The starting design is a 112-residue nanobody that rests its three binding loops against a surface of helices and loops on the target, a C2 domain-containing protein.

Target sequence: MGIISFVFVVQSTVLPDTSKKSRQKTRAVAKTTNPIFNHTMVYDGFKPEDLKEACVELSVWDHNKFANHFLGGLRIGLGTGKSYGIAVDWMDSTLDEATLWERMINSPNTWVEDTLPLRMLMVAKMTK

Starting nanobody: EVQLVESGGGLVQAGGSLRLSCVASGIISNMDAMAWYRQPPGNERDWVATIFRSGAKYADSVKGRFTVSRDNAKNTLYLQMNSLEPEDTATYYCWDLREQIWGQGTLVTVSS

In silico complex, binder last:
């Protein structure tokens, strides 16, 4: 039997991230194929009007000693294809991802929970 | 500045059909995140359906009978209601998830 070599890290970013200050990461979890991070990412100062324009991007990586491999991600937002009046490729939420965002909007001060399949993400481009 | 105007409500017999429309006016980018709600007489407003670019979701009580759709060229959201029952009697509202605005509502009455 081979040794399991995955070193899992989850990254979170709030798009658009022009200042590149919204990225947060979990600790690394190794020696399992079913990682549990038990991590809370907090974004403070997020204004209510940004809820319609923003998207939370989660990405799961294998940060092993020799390479960083993208394993999949999520884009949790309204999926409108636009942000602040600009067409953007990263506002591409699936039905399940957009449903979670809608549930969050409709449930202030309450945790909402879901299970979502990881998928391939297009690179986030704000402009051409 | 964006306004939503529902229409198509009326009196219909049980088993009948209606098609509701919600027209957006003003400067609007698209109708890619829209919903229908309804408020039965004397009751709270209930979620009916939501449509995103990627698909639509429905309340269990209307699945298979109602279909939400939109025409972005006309800035219009639709709700096709089939096999109507007296329990469907309500004022129907459209809701823009992005702009967070309500329409004024259109009354649907389903008689037995």

Numbering runs sequentially along each chain, following no antibody scheme. In the binder's CDR2 loop, T50, F52, S54 and K57 lie along the target stretch from T94 to E102. Binder D32 and R53 meet target T80, while CDR3 reaches target K52, E53, L78 and E102. All structures and binding effects here are computed, not measured, and may be mistaken.

## Variant 1: S54W

Q: Binder S54 touches target T94 and hydrogen-bonds to the backbone of target L95. What does S54W do?

A: Predicted affinity falls sharply, and no reliable pose emerges. Tryptophan probably crowds the site while sacrificing the hydrogen bond.

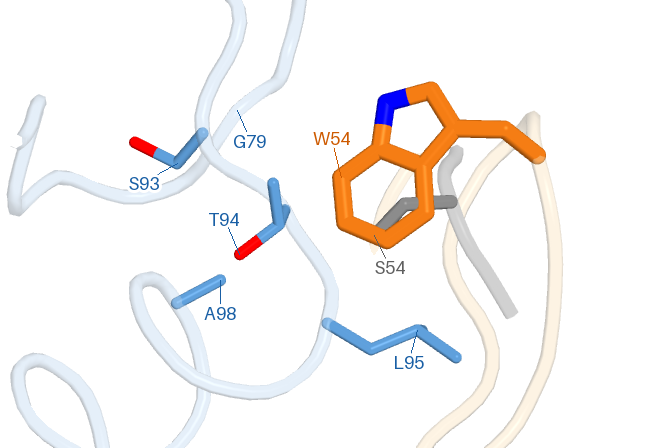
S54W, with the old side chain gray, the new one orange, and target residues including T94 and L95 blue. Only one of the repeated predictions is pictured each time, with dashes for its possible hydrogen bonds; only those that persist from model to model count as bonds in the text.

## Variant 2: F52A

Q: Binder F52 lies against target L95, A98, T99 and E102. How does F52A fare?

A: The mutation is computed to be strongly unfavorable, leaving the binder's placement uncertain. Alanine is likely too small to cover this helix face.

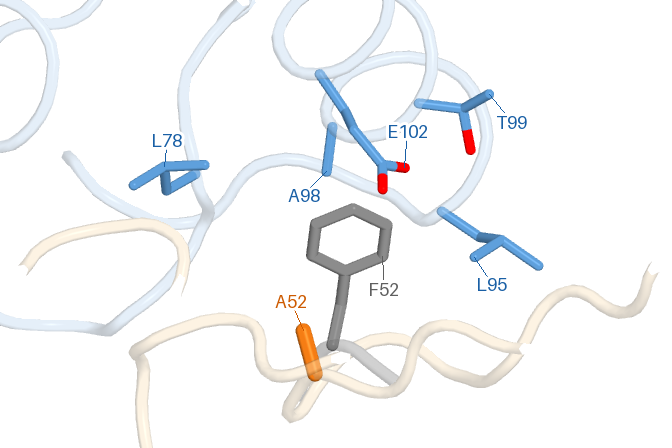
F52A laid onto the earlier pose, near target L95, A98 and E102.

## Variant 3: F52Y

Q: What about F52Y, which adds a hydroxyl to that same helix-facing ring?

A: The predicted effect is strongly negative, with no dependable pose. This largely nonpolar spot may accommodate neither the hydroxyl's polarity nor its extra length.

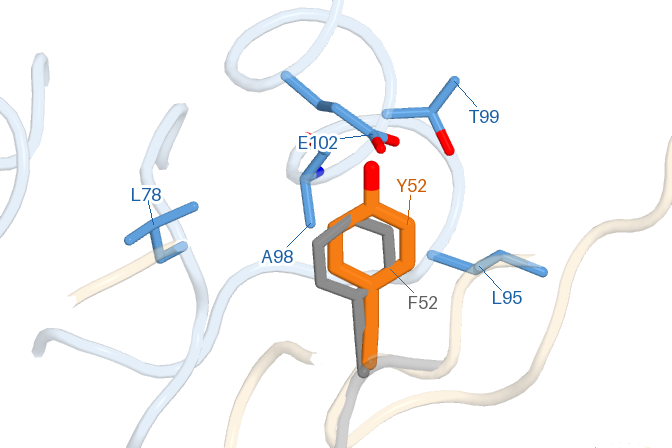
F52Y laid onto the earlier pose, near target L78, A98 and E102.

## Variant 4: D32N

Q: In CDR1, binder D32 touches target T80. What follows when D32N removes its charge?

A: Predicted affinity decreases greatly, and the docking becomes uncertain. The two side chains are similar in shape, which suggests that the charge matters.

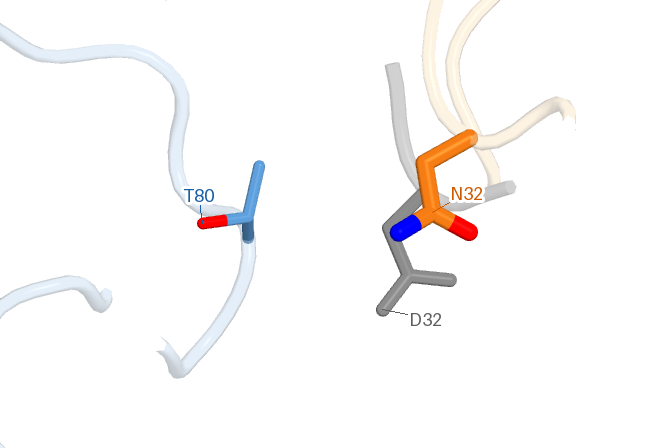
D32N beside target T80.

## Variant 5: G55Q

Q: Binder G55, in CDR2, only grazes target L95. What happens with G55Q?

A: Predicted affinity rises, and this variant becomes the incumbent, the design that later mutations build on. Q55 settles against target L95 and the pose shifts. Binder Y37 gains a hydrogen bond to target E102, while binder D32 leaves target T80 and binder F52 leaves target T99 and E102. Both the new packing and the shift may contribute.

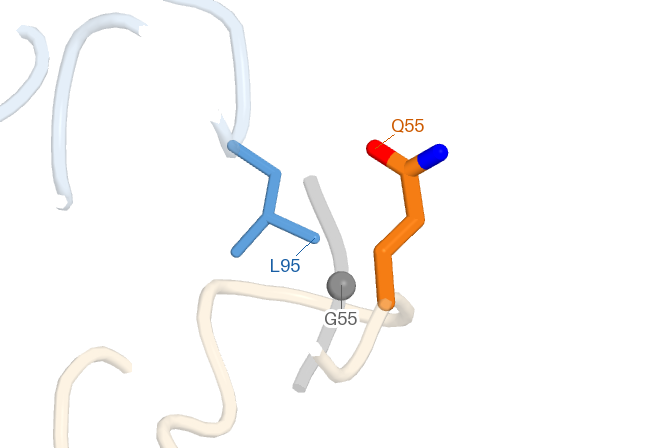
G55Q beside target L95.

## Variant 6: A33S

Q: Binder A33, in CDR1, has no lasting contact with the target. How does A33S compare?

A: Predicted affinity is about the same, so alanine stays. Serine finds no partner either, and contacts gained and lost elsewhere may cancel.

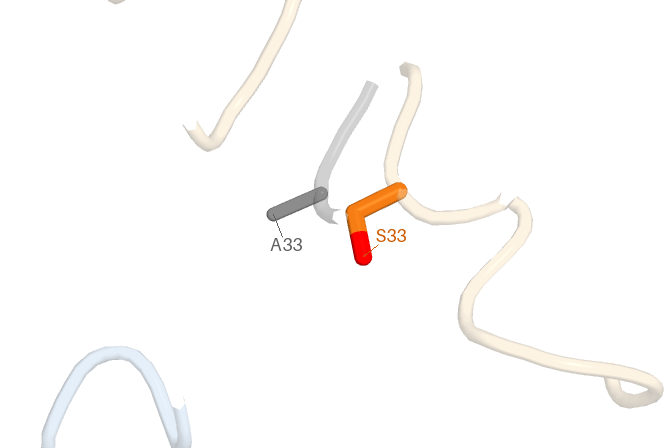
A33S, with no target residue close enough to draw.

## Variant 7: A35Y

Q: Binder A35 just brushes target E102. What comes of enlarging it with A35Y?

A: The change is computed to be highly unfavorable, and no convincing complex forms. There is probably too little room for a ring.

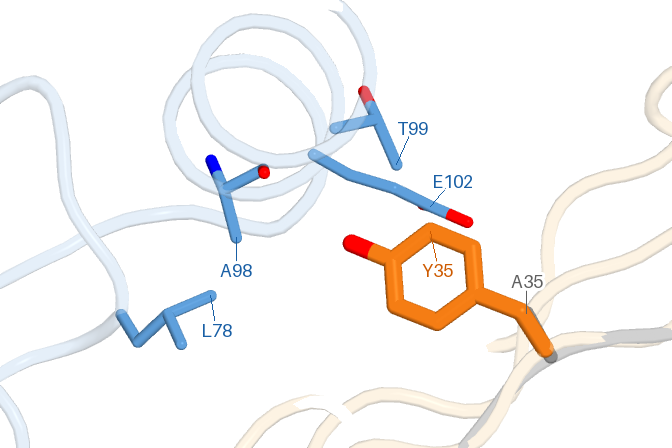
A35Y laid onto the earlier pose, near target A98, T99 and E102.

## Variant 8: K57S

Q: Binder K57 lies along target L95 and T99, hydrogen-bonds to the latter and forms a salt bridge with target D96. What does K57S do?

A: Predicted affinity falls steeply. Serine merely skims target L95, and binder Y37 and T50 lose packing against the helix. Lysine's reach and positive charge both seem useful here.

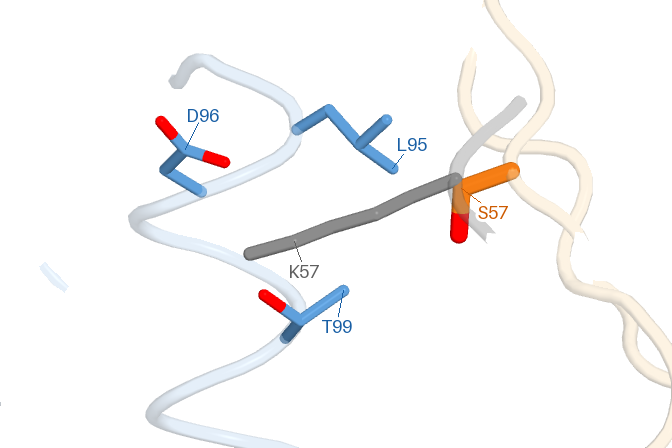
K57S with target L95, D96 and T99.

## Variant 9: A56T

Q: Next door, binder A56 makes glancing contact with target L95. What is the effect of A56T?

A: The predicted effect is neutral, and the incumbent stands. Threonine's contact is just as faint, so its added bulk apparently goes unused.

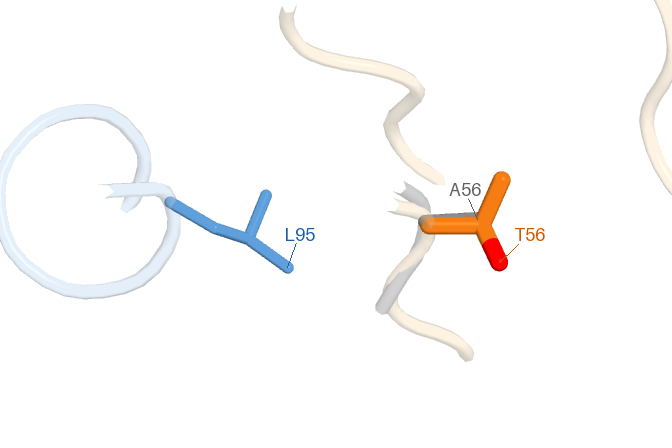
A56T beside target L95.

## Variant 10: T50E

Q: Binder T50 touches target T99 and hydrogen-bonds to target E102. How does T50E fare?

A: Predicted affinity decreases sharply, without a trustworthy pose. The likely cause is a longer, negatively charged side chain facing the target's own glutamate.

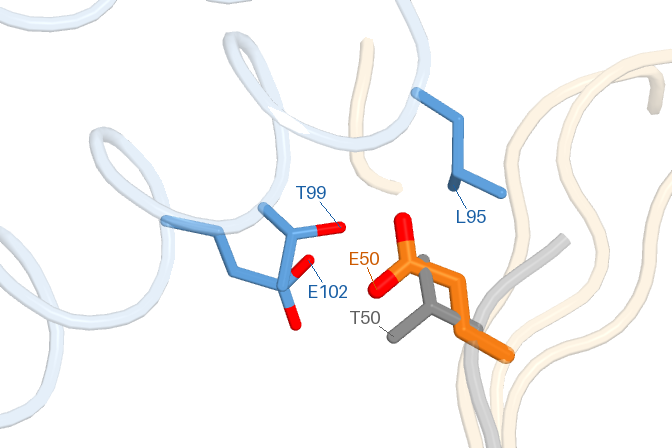
T50E with target L95, T99 and E102.

## Variant 11: F52M

Q: In the incumbent, binder F52 contacts target L78, T94, L95 and A98. What happens with F52M?

A: The mutation is computed to be favorable and joins G55Q in the incumbent. M52 rests on target T94 and L95. In the binder's framework, Y37 gains contact with target N106, and W47 with target T99 and R103, though some CDR2 contacts are lost, including Q55's packing. Methionine may suit because it is larger than alanine, lacks tyrosine's hydroxyl and flexes more than a ring, although those other substitutions were made before the pose shifted.

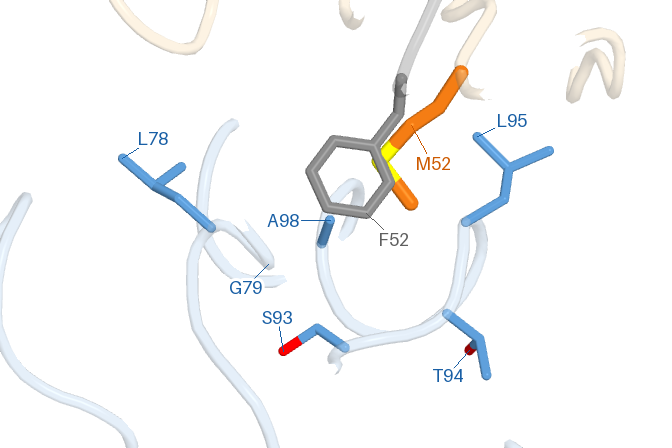
F52M with target L78, T94, L95 and A98.

## Variant 12: D32M

Q: Binder D32 now has no steady partner on the target. What does D32M do?

A: The predicted effect is strongly negative. Methionine has no partner either, so direct contacts offer no explanation. Elsewhere, binder T50 loses packing on target E102, and binder R98 approaches the like-charged target K82. Taken with D32N, this hints that the acid supports loop shape or charge balance.

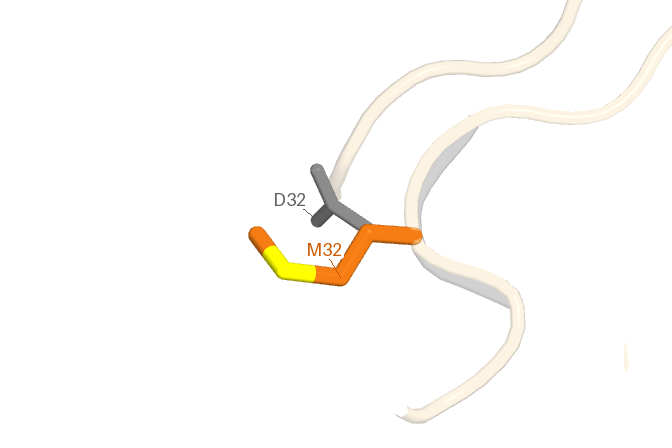
D32M, with no target residue near enough to show.

## Variant 13: W95R

Q: At the base of CDR3, binder W95 presses against target E102 and N106. How does W95R compare?

A: Predicted affinity falls a long way, and the pose is unresolved. Arginine could in principle pair with the glutamate, but it apparently cannot replace the broad aromatic surface.

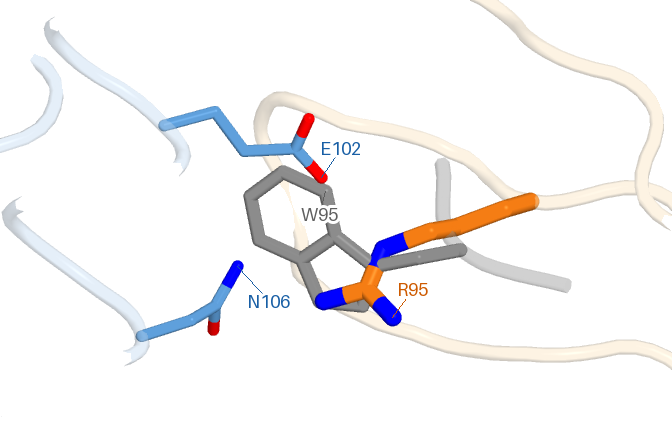
W95R with target E102 and N106.

## Variant 14: L97I

Q: Binder L97, also in CDR3, leans on target E102. What follows from L97I?

A: Predicted affinity decreases, even though isoleucine keeps that contact and adds target L78. The contacts do not explain this; branching nearer the backbone may suit the loop less well.

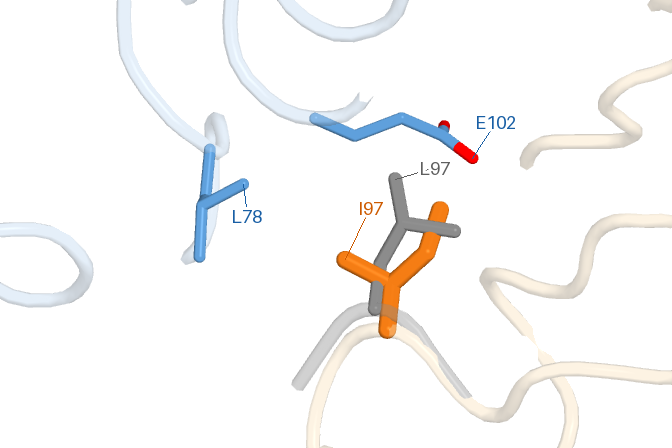
L97I with target L78 and E102.

## Variant 15: R98S

Q: Binder R98 rests against target T80. What happens when R98S shortens it?

A: The mutation is computed to be unfavorable. Serine hardly reaches target T80, and binder T50 loses packing against target E102. Arginine's length probably helps seat CDR3.

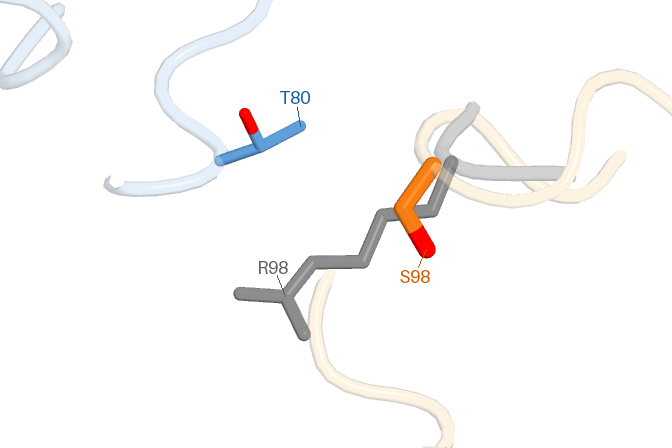
R98S beside target T80.

## Variant 16: L97M

Q: Returning to binder L97 and its contact with target E102, what does L97M do?

A: Predicted affinity holds roughly level, and leucine is retained. Like isoleucine, methionine adds target L78 with no net benefit, but its unbranched chain may be easier to accommodate.

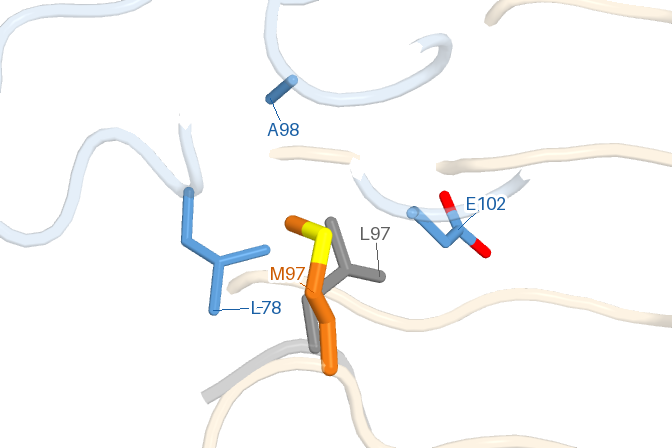
L97M with target L78, A98 and E102.

## Variant 17: R53N

Q: Binder R53 now only brushes target G79. How does R53N fare?

A: The change is computed to be about neutral and is not kept. Asparagine makes no persistent contact, suggesting that this position contributes little in the current pose.

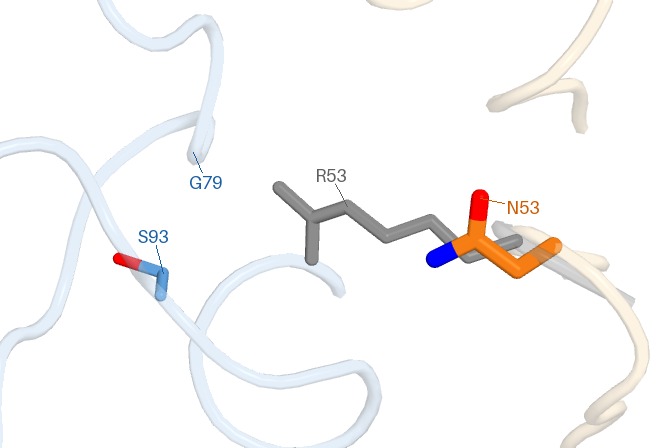
R53N near target G79 and S93.

## Variant 18: Q100F

Q: Binder Q100, in CDR3, lies against target K52. What is the effect of Q100F?

A: Predicted affinity increases, giving a new incumbent. The ring contacts target L51, K52, L78 and I105, and binder R98 gains a hydrogen bond to the backbone of target L78. Phenylalanine probably covers a hydrophobic patch that glutamine leaves mostly unused.

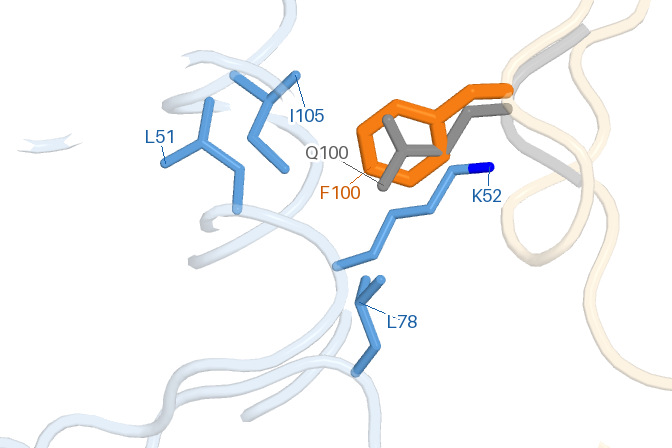
Q100F with target L51, K52, L78 and I105.

## The resulting design

The best design overall carries F52M, G55Q and Q100F. Its predicted affinity is far above that of the start, and its interface is modelled with confidence.

Final sequence: EVQLVESGGGLVQAGGSLRLSCVASGIISNMDAMAWYRQPPGNERDWVATIMRSQAKYADSVKGRFTVSRDNAKNTLYLQMNSLEPEDTATYYCWDLREFIWGQGTLVTVSS

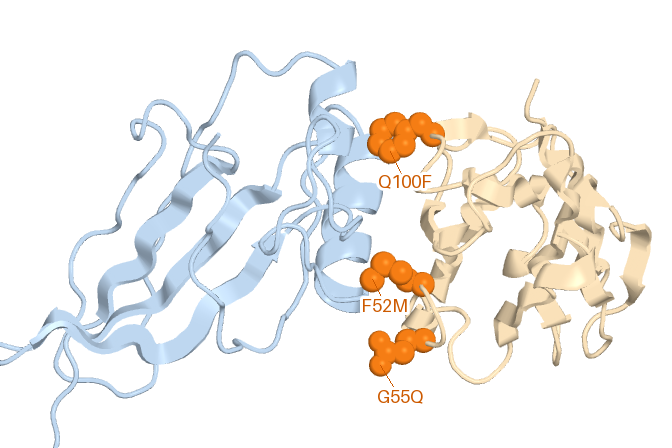
The whole final complex, with the target pale blue, the binder pale orange and side chains that differ from the start as orange spheres.

## What this target wants

The predictions favor nonpolar side chains on two patches: a flexible methionine at binder position 52 against target T94, L95 and A98, and a phenylalanine at binder position 100 against target L51, L78 and I105. Glutamine is preferred to glycine at binder position 55, although its packing does not persist.

Along the target helix, the modelled interface offers E102 neutral hydrogen-bond donors, binder Y37 and T50, and covers N106 with aromatics, including binder W95. It favors a long, positive side chain at binder position 57, whose lysine ultimately pairs with target D96 and D114. Leucine or methionine serves at binder position 97, and the binder's R98 and D32 are worth keeping, the latter even without a direct contact.

On the binder, the predictions argue against large rings at 35 and 54, an acid at 50, alanine or tyrosine at 52, arginine at 95, isoleucine at 97, and shortening 57 or 98 to serine.